# A nanobody against a Chryseolinea lipocalin-like protein

The site on this lipocalin-like domain-containing protein from Chryseolinea posed a problem of mixed chemistry. Its strands and loops placed small hydrophobic patches among polar side chains, acidic groups and exposed backbone. A binder had to cover the greasy parts without stranding polar atoms that lost their water.

Target sequence: MKHLNRVFTLLILVSAALSFNGCKKDENKQSEEETQLNKLKSDQWTLTSAADPSDRTAEYPGMKLTISGNFTEGGTYHYTSTATSWPSVSPWKKEDDWKFQPAAISSGIVRQSDLQAMDYTLSNSDKTLTIHFTYSGPGFNNGRTESVEGDWTFVFTRP

Starting nanobody (VHH): QVQLVESGGGLVQAGGSLRLSCAASGFTISYSIMYWYRQAPGKEREWVAAIDPDGDLARYADSVKGRFTISRDNAKNTVYLQMNSLKPEDTAVYYCNVTAWRPGGRATPYWGQGTQVTVSA

All structures here were modelled, and every gain, loss or tie is a computational estimate rather than a measurement. Numbering runs sequentially along each chain, with no antibody scheme. Mutations always refer to the binder, and each candidate was built from and compared with the current lead.

## CDR1 and the strand around target Leu115

The first candidate, Y31S+Y35R in CDR1, was expected to hurt. Binder Tyr31 had rested against target Leu10, whereas serine only grazed target Gln101. Arg35 kept the tyrosine's hydrogen bond to the target's Leu115 backbone. Lost aromatic surface may have been the cost, but neither mutation could be blamed separately.

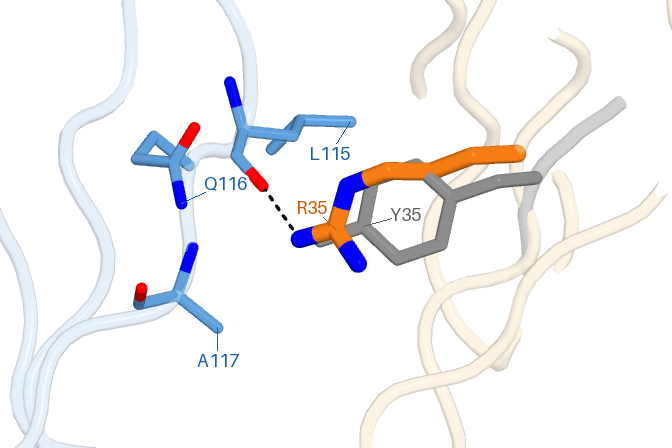
Y35R beside target Leu115, Gln116 and Ala117, with the old side chain gray, the new one orange and the target blue. Throughout, dashed lines are the polar contacts of just the one model drawn; the text counts only contacts that most of the models share.

Y31H alone made no appreciable difference, so the starting design remained the lead. The position traded its contact with target Leu10 for a hydrogen bond from its backbone to target Gln101. Binder Tyr35 gained a bond to the target's Ala117 backbone, while binder Ile33 left target Leu115. These changes may have offset one another.

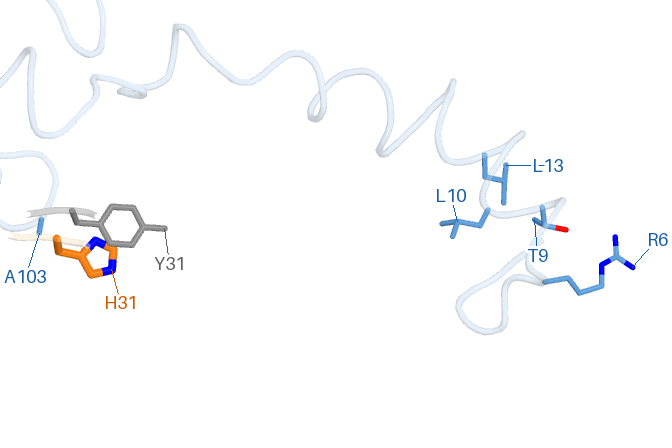
Y31H with target Arg6, Thr9, Leu10, Leu13 and Ala103.

The calculation favored I33V, also in CDR1, and it became the current lead. Valine touched target Val110 and Leu115 as isoleucine had, but the pose shifted. Binder Tyr31 now met target Ala103 and bonded through its backbone to Gln101, and binder Tyr35 bonded to the target's Ala117 backbone. Similar bonds had appeared with Y31H without benefit, so better seating around the shorter side chain seemed the likelier explanation.

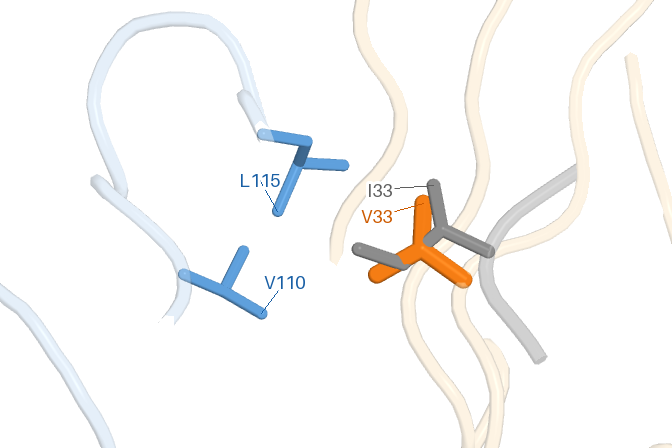
I33V with target Val110 and Leu115.

## CDR3 and CDR1, from target Gln101 to Asp119

W101F+G105R in CDR3 was expected to help, and both mutations were carried forward. Binder Trp101 had lain against target Gln101, Ala104, Ser107 and Gly108, with hydrogen bonds to Asp119 and the Ser107 backbone. Phenylalanine gave up those bonds but covered the same residues along with Ala117, Met118 and Asp119. Binder position 105 had no stable contact before or after. A better fit of the smaller ring was plausible, though the pairing left the credit unassigned.

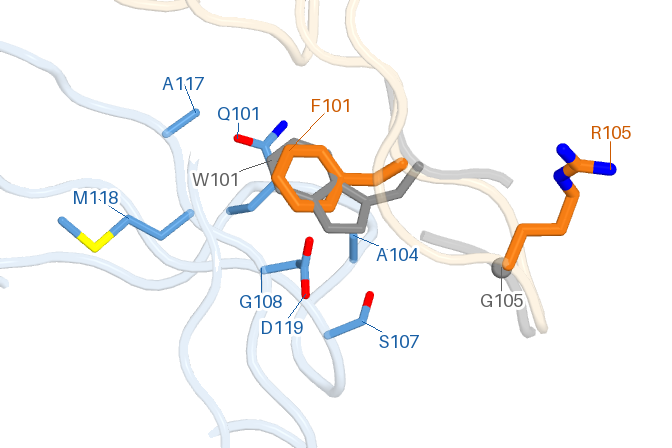
W101F+G105R with target Gln101, Ala104, Ser107, Gly108 and Ala117 through Asp119.

Y31R+R106H, spanning CDR1 and CDR3, was disfavored. Arg31 retained the contacts with target Gln101 and Ala103, but a hydrogen bond to the Pro102 backbone replaced the tyrosine's packing there. His106 stayed against target His132, while the arginine's salt bridge to Asp119 became a hydrogen bond. Binder Phe101 also lost target Ser107. Any of these changes could have contributed.

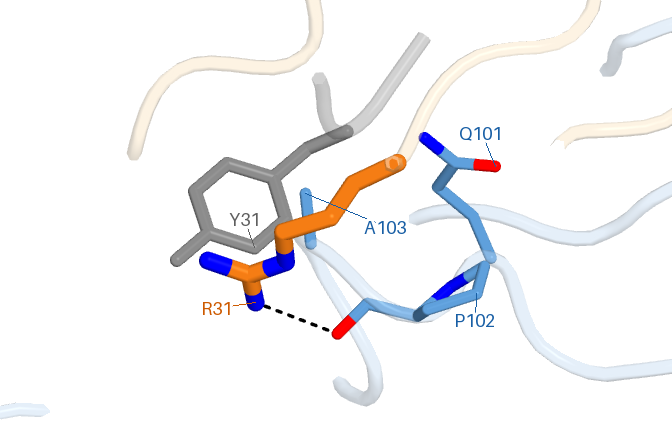
Y31R with target Gln101, Pro102 and Ala103.

The CDR1 mutation S32K was expected to hurt as well. Serine had only brushed target Gln101, and lysine found no lasting partner. So small a change in contacts did not explain the result.

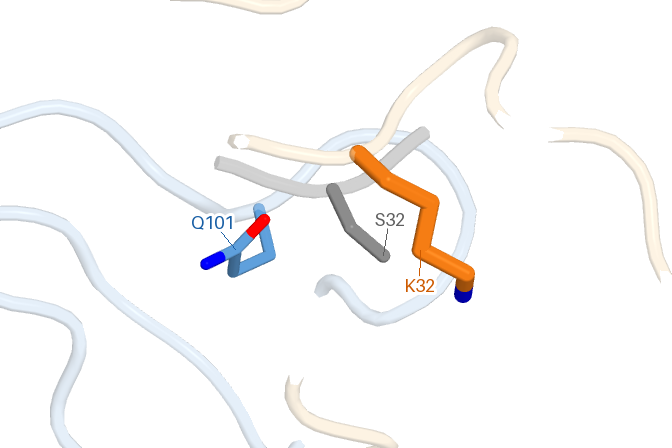
S32K near target Gln101.

V33I+R106F was strongly disfavored. The restored isoleucine touched target Leu115 as well as Val110. Phe106 leaned on target Asp119, without the arginine's salt bridge or its contact with His132. Elsewhere, binder Tyr31, Asp52 and Phe101 lost target Pro102, Leu115 and Ser107, respectively. That spread suggested poorer seating, consistent with the earlier preference for valine, although Phe106 may have shared the blame.

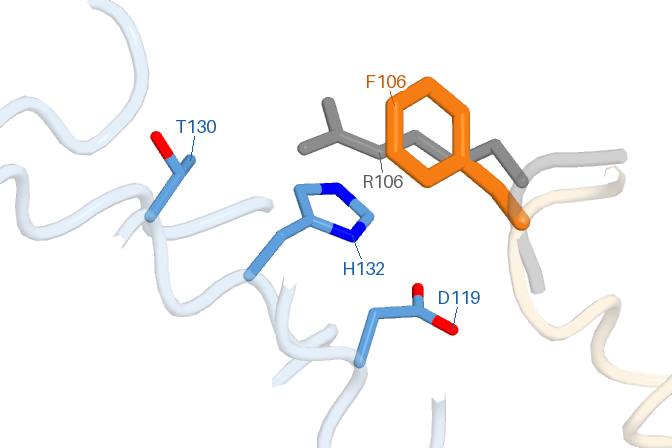
R106F with target Asp119, Thr130 and His132.

R106W came out about even and was not kept. Tryptophan lay against target Asp119 and His132 without a salt bridge, and binder Ala107 lost its packing against Asp119. The charge pair therefore appeared dispensable, at least with the His132 contact preserved.

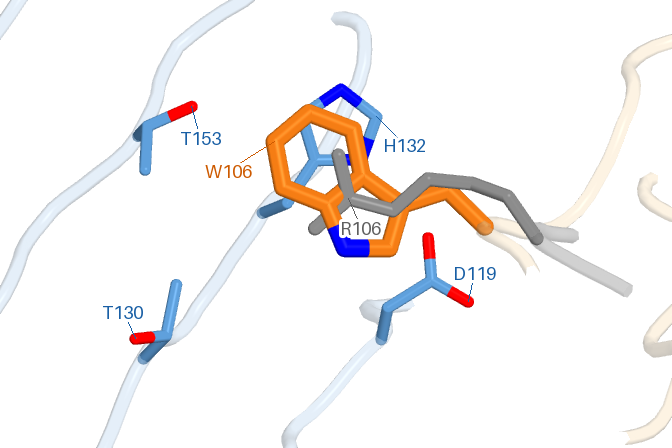
R106W with target Asp119, Thr130, His132 and Thr153, the old binder overlaid on the new pose.

The calculation disfavored F101S. Serine hydrogen-bonded to the side chain and backbone of target Ser107, but abandoned the ring's broad coverage from Gln101 to Asp119. Local polar bonds were apparently a poor exchange for a covered surface.

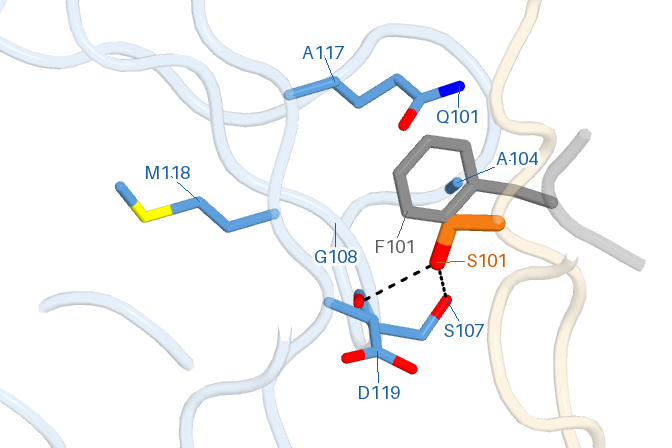
F101S with target Gln101, Ala104, Ser107, Gly108 and Ala117 through Asp119.

Y31K+F101H was expected to hurt badly. Lys31 kept only target Ala103, losing Pro102 and the bond to Gln101. His101 hydrogen-bonded to target Gln101 and touched Ala104 and Asp119, but left Ser107, Gly108, Ala117 and Met118. The smaller, more polar ring probably covered this patch less well, though its effect could not be separated from the lysine's.

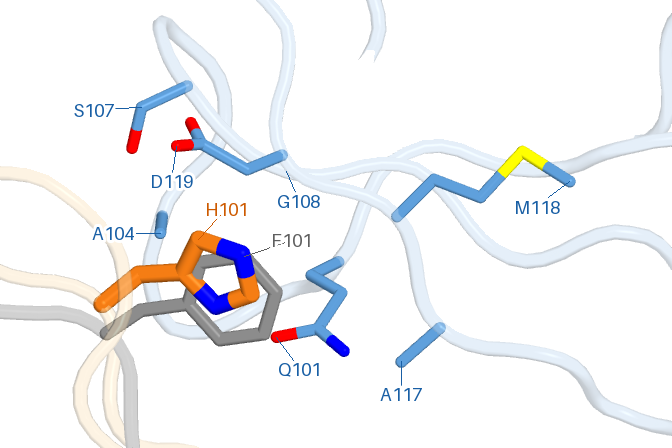
F101H with target Gln101, Ala104, Ser107, Gly108 and Ala117 through Asp119.

A107P in CDR3 was disfavored. Proline touched target Asp119 as alanine had, but neighboring binder Arg106 lost target His132. Proline restricts the backbone and may have bent the loop out of position.

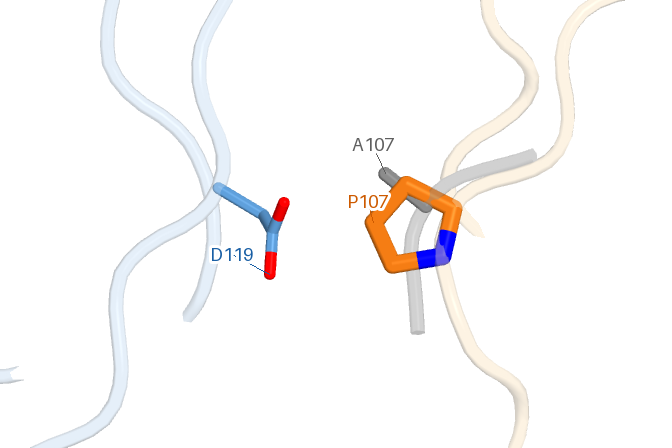
A107P beside target Asp119.

## CDR2 against target Leu115 and Pro102

The calculation strongly disfavored A50F. Binder Ala50 had sat against target Leu115, and with phenylalanine the complex could not be modelled reliably. New contacts were therefore unknown, but a ring probably exceeded the space that suited a methyl group.

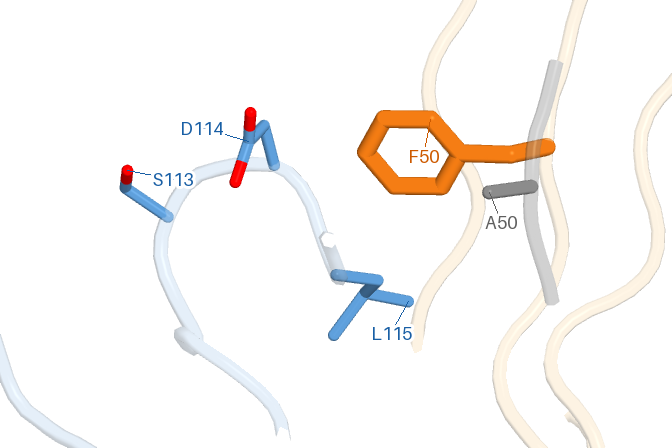
A50F with target Ser113, Asp114 and Leu115.

P53I, too, was expected to hurt considerably. Isoleucine kept the proline's contact with target Pro102 and added Gln101, while binder Arg106 gained a hydrogen bond to target Thr153. These apparent gains did not explain the large penalty.

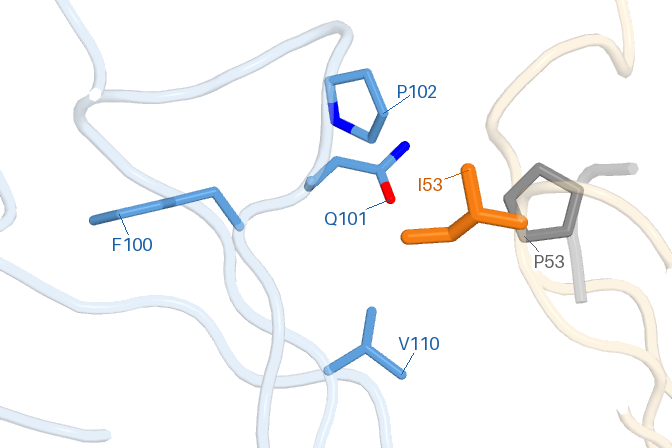
P53I with target Phe100, Gln101, Pro102 and Val110.

At the same position, P53W was favored and became the current lead. Tryptophan retained target Pro102 and extended to Lys99 and Val110. A flat indole can lie against both a proline ring and the hydrocarbon stem of a lysine. Given the isoleucine result, shape and reach seemed to matter more than hydrophobicity alone.

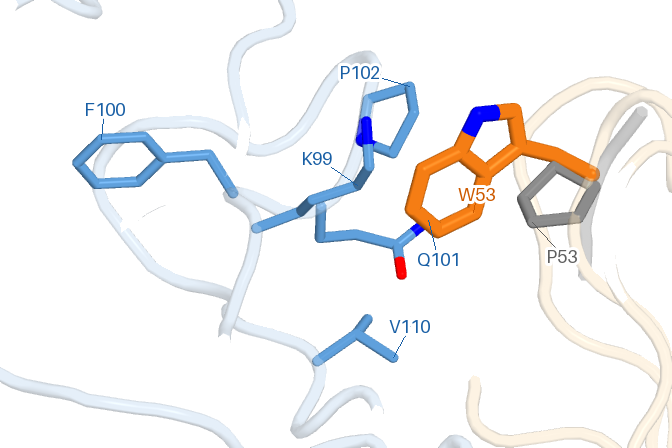
P53W with target Lys99, Phe100, Gln101, Pro102 and Val110.

## Flanking positions in the three CDRs

A107P, now tried alongside Trp53, was again expected to hurt. Proline still touched target Asp119 but lost the alanine's backbone hydrogen bond to it, consistent with proline's lack of an amide hydrogen. Binder Tyr35 and Phe101 lost packing against target Leu115 and Ala117, respectively. In the binder framework, Arg45 lost its backbone bond to target Ser136, while Tyr37 gained contact there. The disturbance thus seemed to extend beyond the loop.

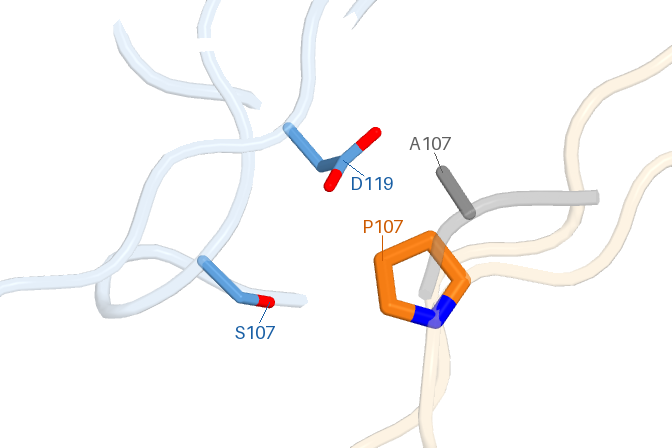
A107P with target Ser107 and Asp119.

Y31N was neither favored nor disfavored, and the lead kept tyrosine. Asparagine preserved the bond from the binder backbone to target Gln101 and the contacts with Pro102 and Ala103. These evidently did not require an aromatic ring.

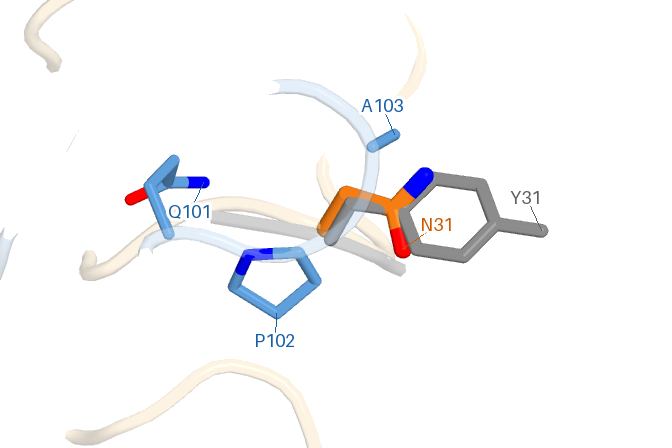
Y31N with target Gln101, Pro102 and Ala103.

The calculation was similarly indifferent to L57T in CDR2, which was not adopted. Threonine touched target Leu115 just as leucine had, suggesting that a smaller, partly polar group sufficed on this side of the patch.

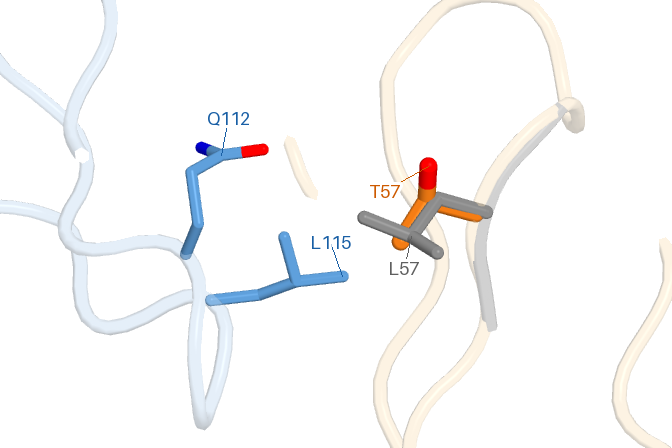
L57T with target Gln112 and Leu115.

R106Q was expected to change little and left the lead in place. In this lead, binder Arg106 touched target His132 without a salt bridge to Asp119. Glutamine kept that contact, and binder Tyr37 gained one with target Ser136. Positive charge again appeared unnecessary.

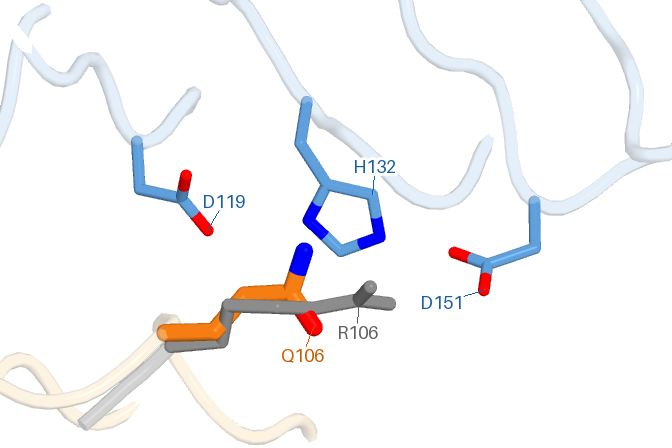
R106Q with target Asp119, His132 and Asp151.

## The resulting interface

The best design overall carried I33V+P53W+W101F+G105R. The calculation favored it strongly over the start, and its interface was predicted with confidence.

Final sequence: QVQLVESGGGLVQAGGSLRLSCAASGFTISYSVMYWYRQAPGKEREWVAAIDWDGDLARYADSVKGRFTISRDNAKNTVYLQMNSLKPEDTAVYYCNVTAFRPGRRATPYWGQGTQVTVSA

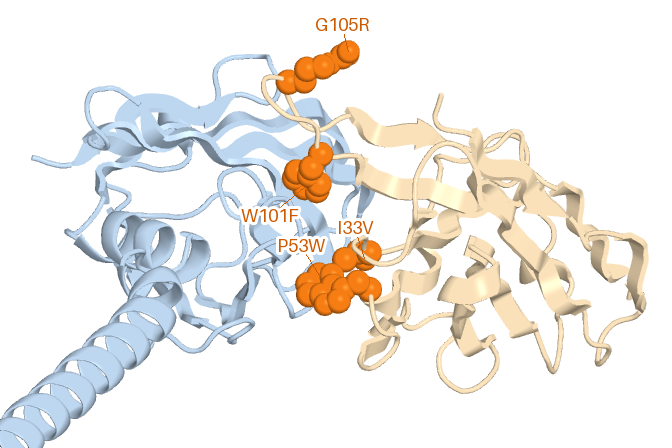
The whole final complex, with the target pale blue, the binder pale orange and side chains that differ from the start shown as orange spheres.

## What this target wants

The predictions favored aromatic cover over two neighboring patches. Binder Phe101 spanned the surface from target Gln101 and Ala104 to Ala117, Met118 and Asp119, while binder Trp53 covered target Lys99, Pro102 and Val110. Compact hydrophobic residues suited the tighter places, with binder Val33 against target Val110 and binder Ala50 against Leu115.

Hydrogen bonds involving backbone atoms framed this packing. Binder Tyr35 engaged the target backbone at Leu115 and Ala117, and binder Arg59 did so at Gln112 and Ser113, although Arg59 was never varied. The binder's own backbone at positions 31 and 107 bonded to target Gln101 and Asp119.

The calculation tolerated asparagine at binder position 31, threonine at 57, and glutamine or tryptophan at 106, where contact with target His132 seemed more useful than charge. Arg105 had no demonstrated role. The predictions argued against a bulky ring at 50, isoleucine at 33 or 53, serine at 101, lysine at 32 and proline at 107.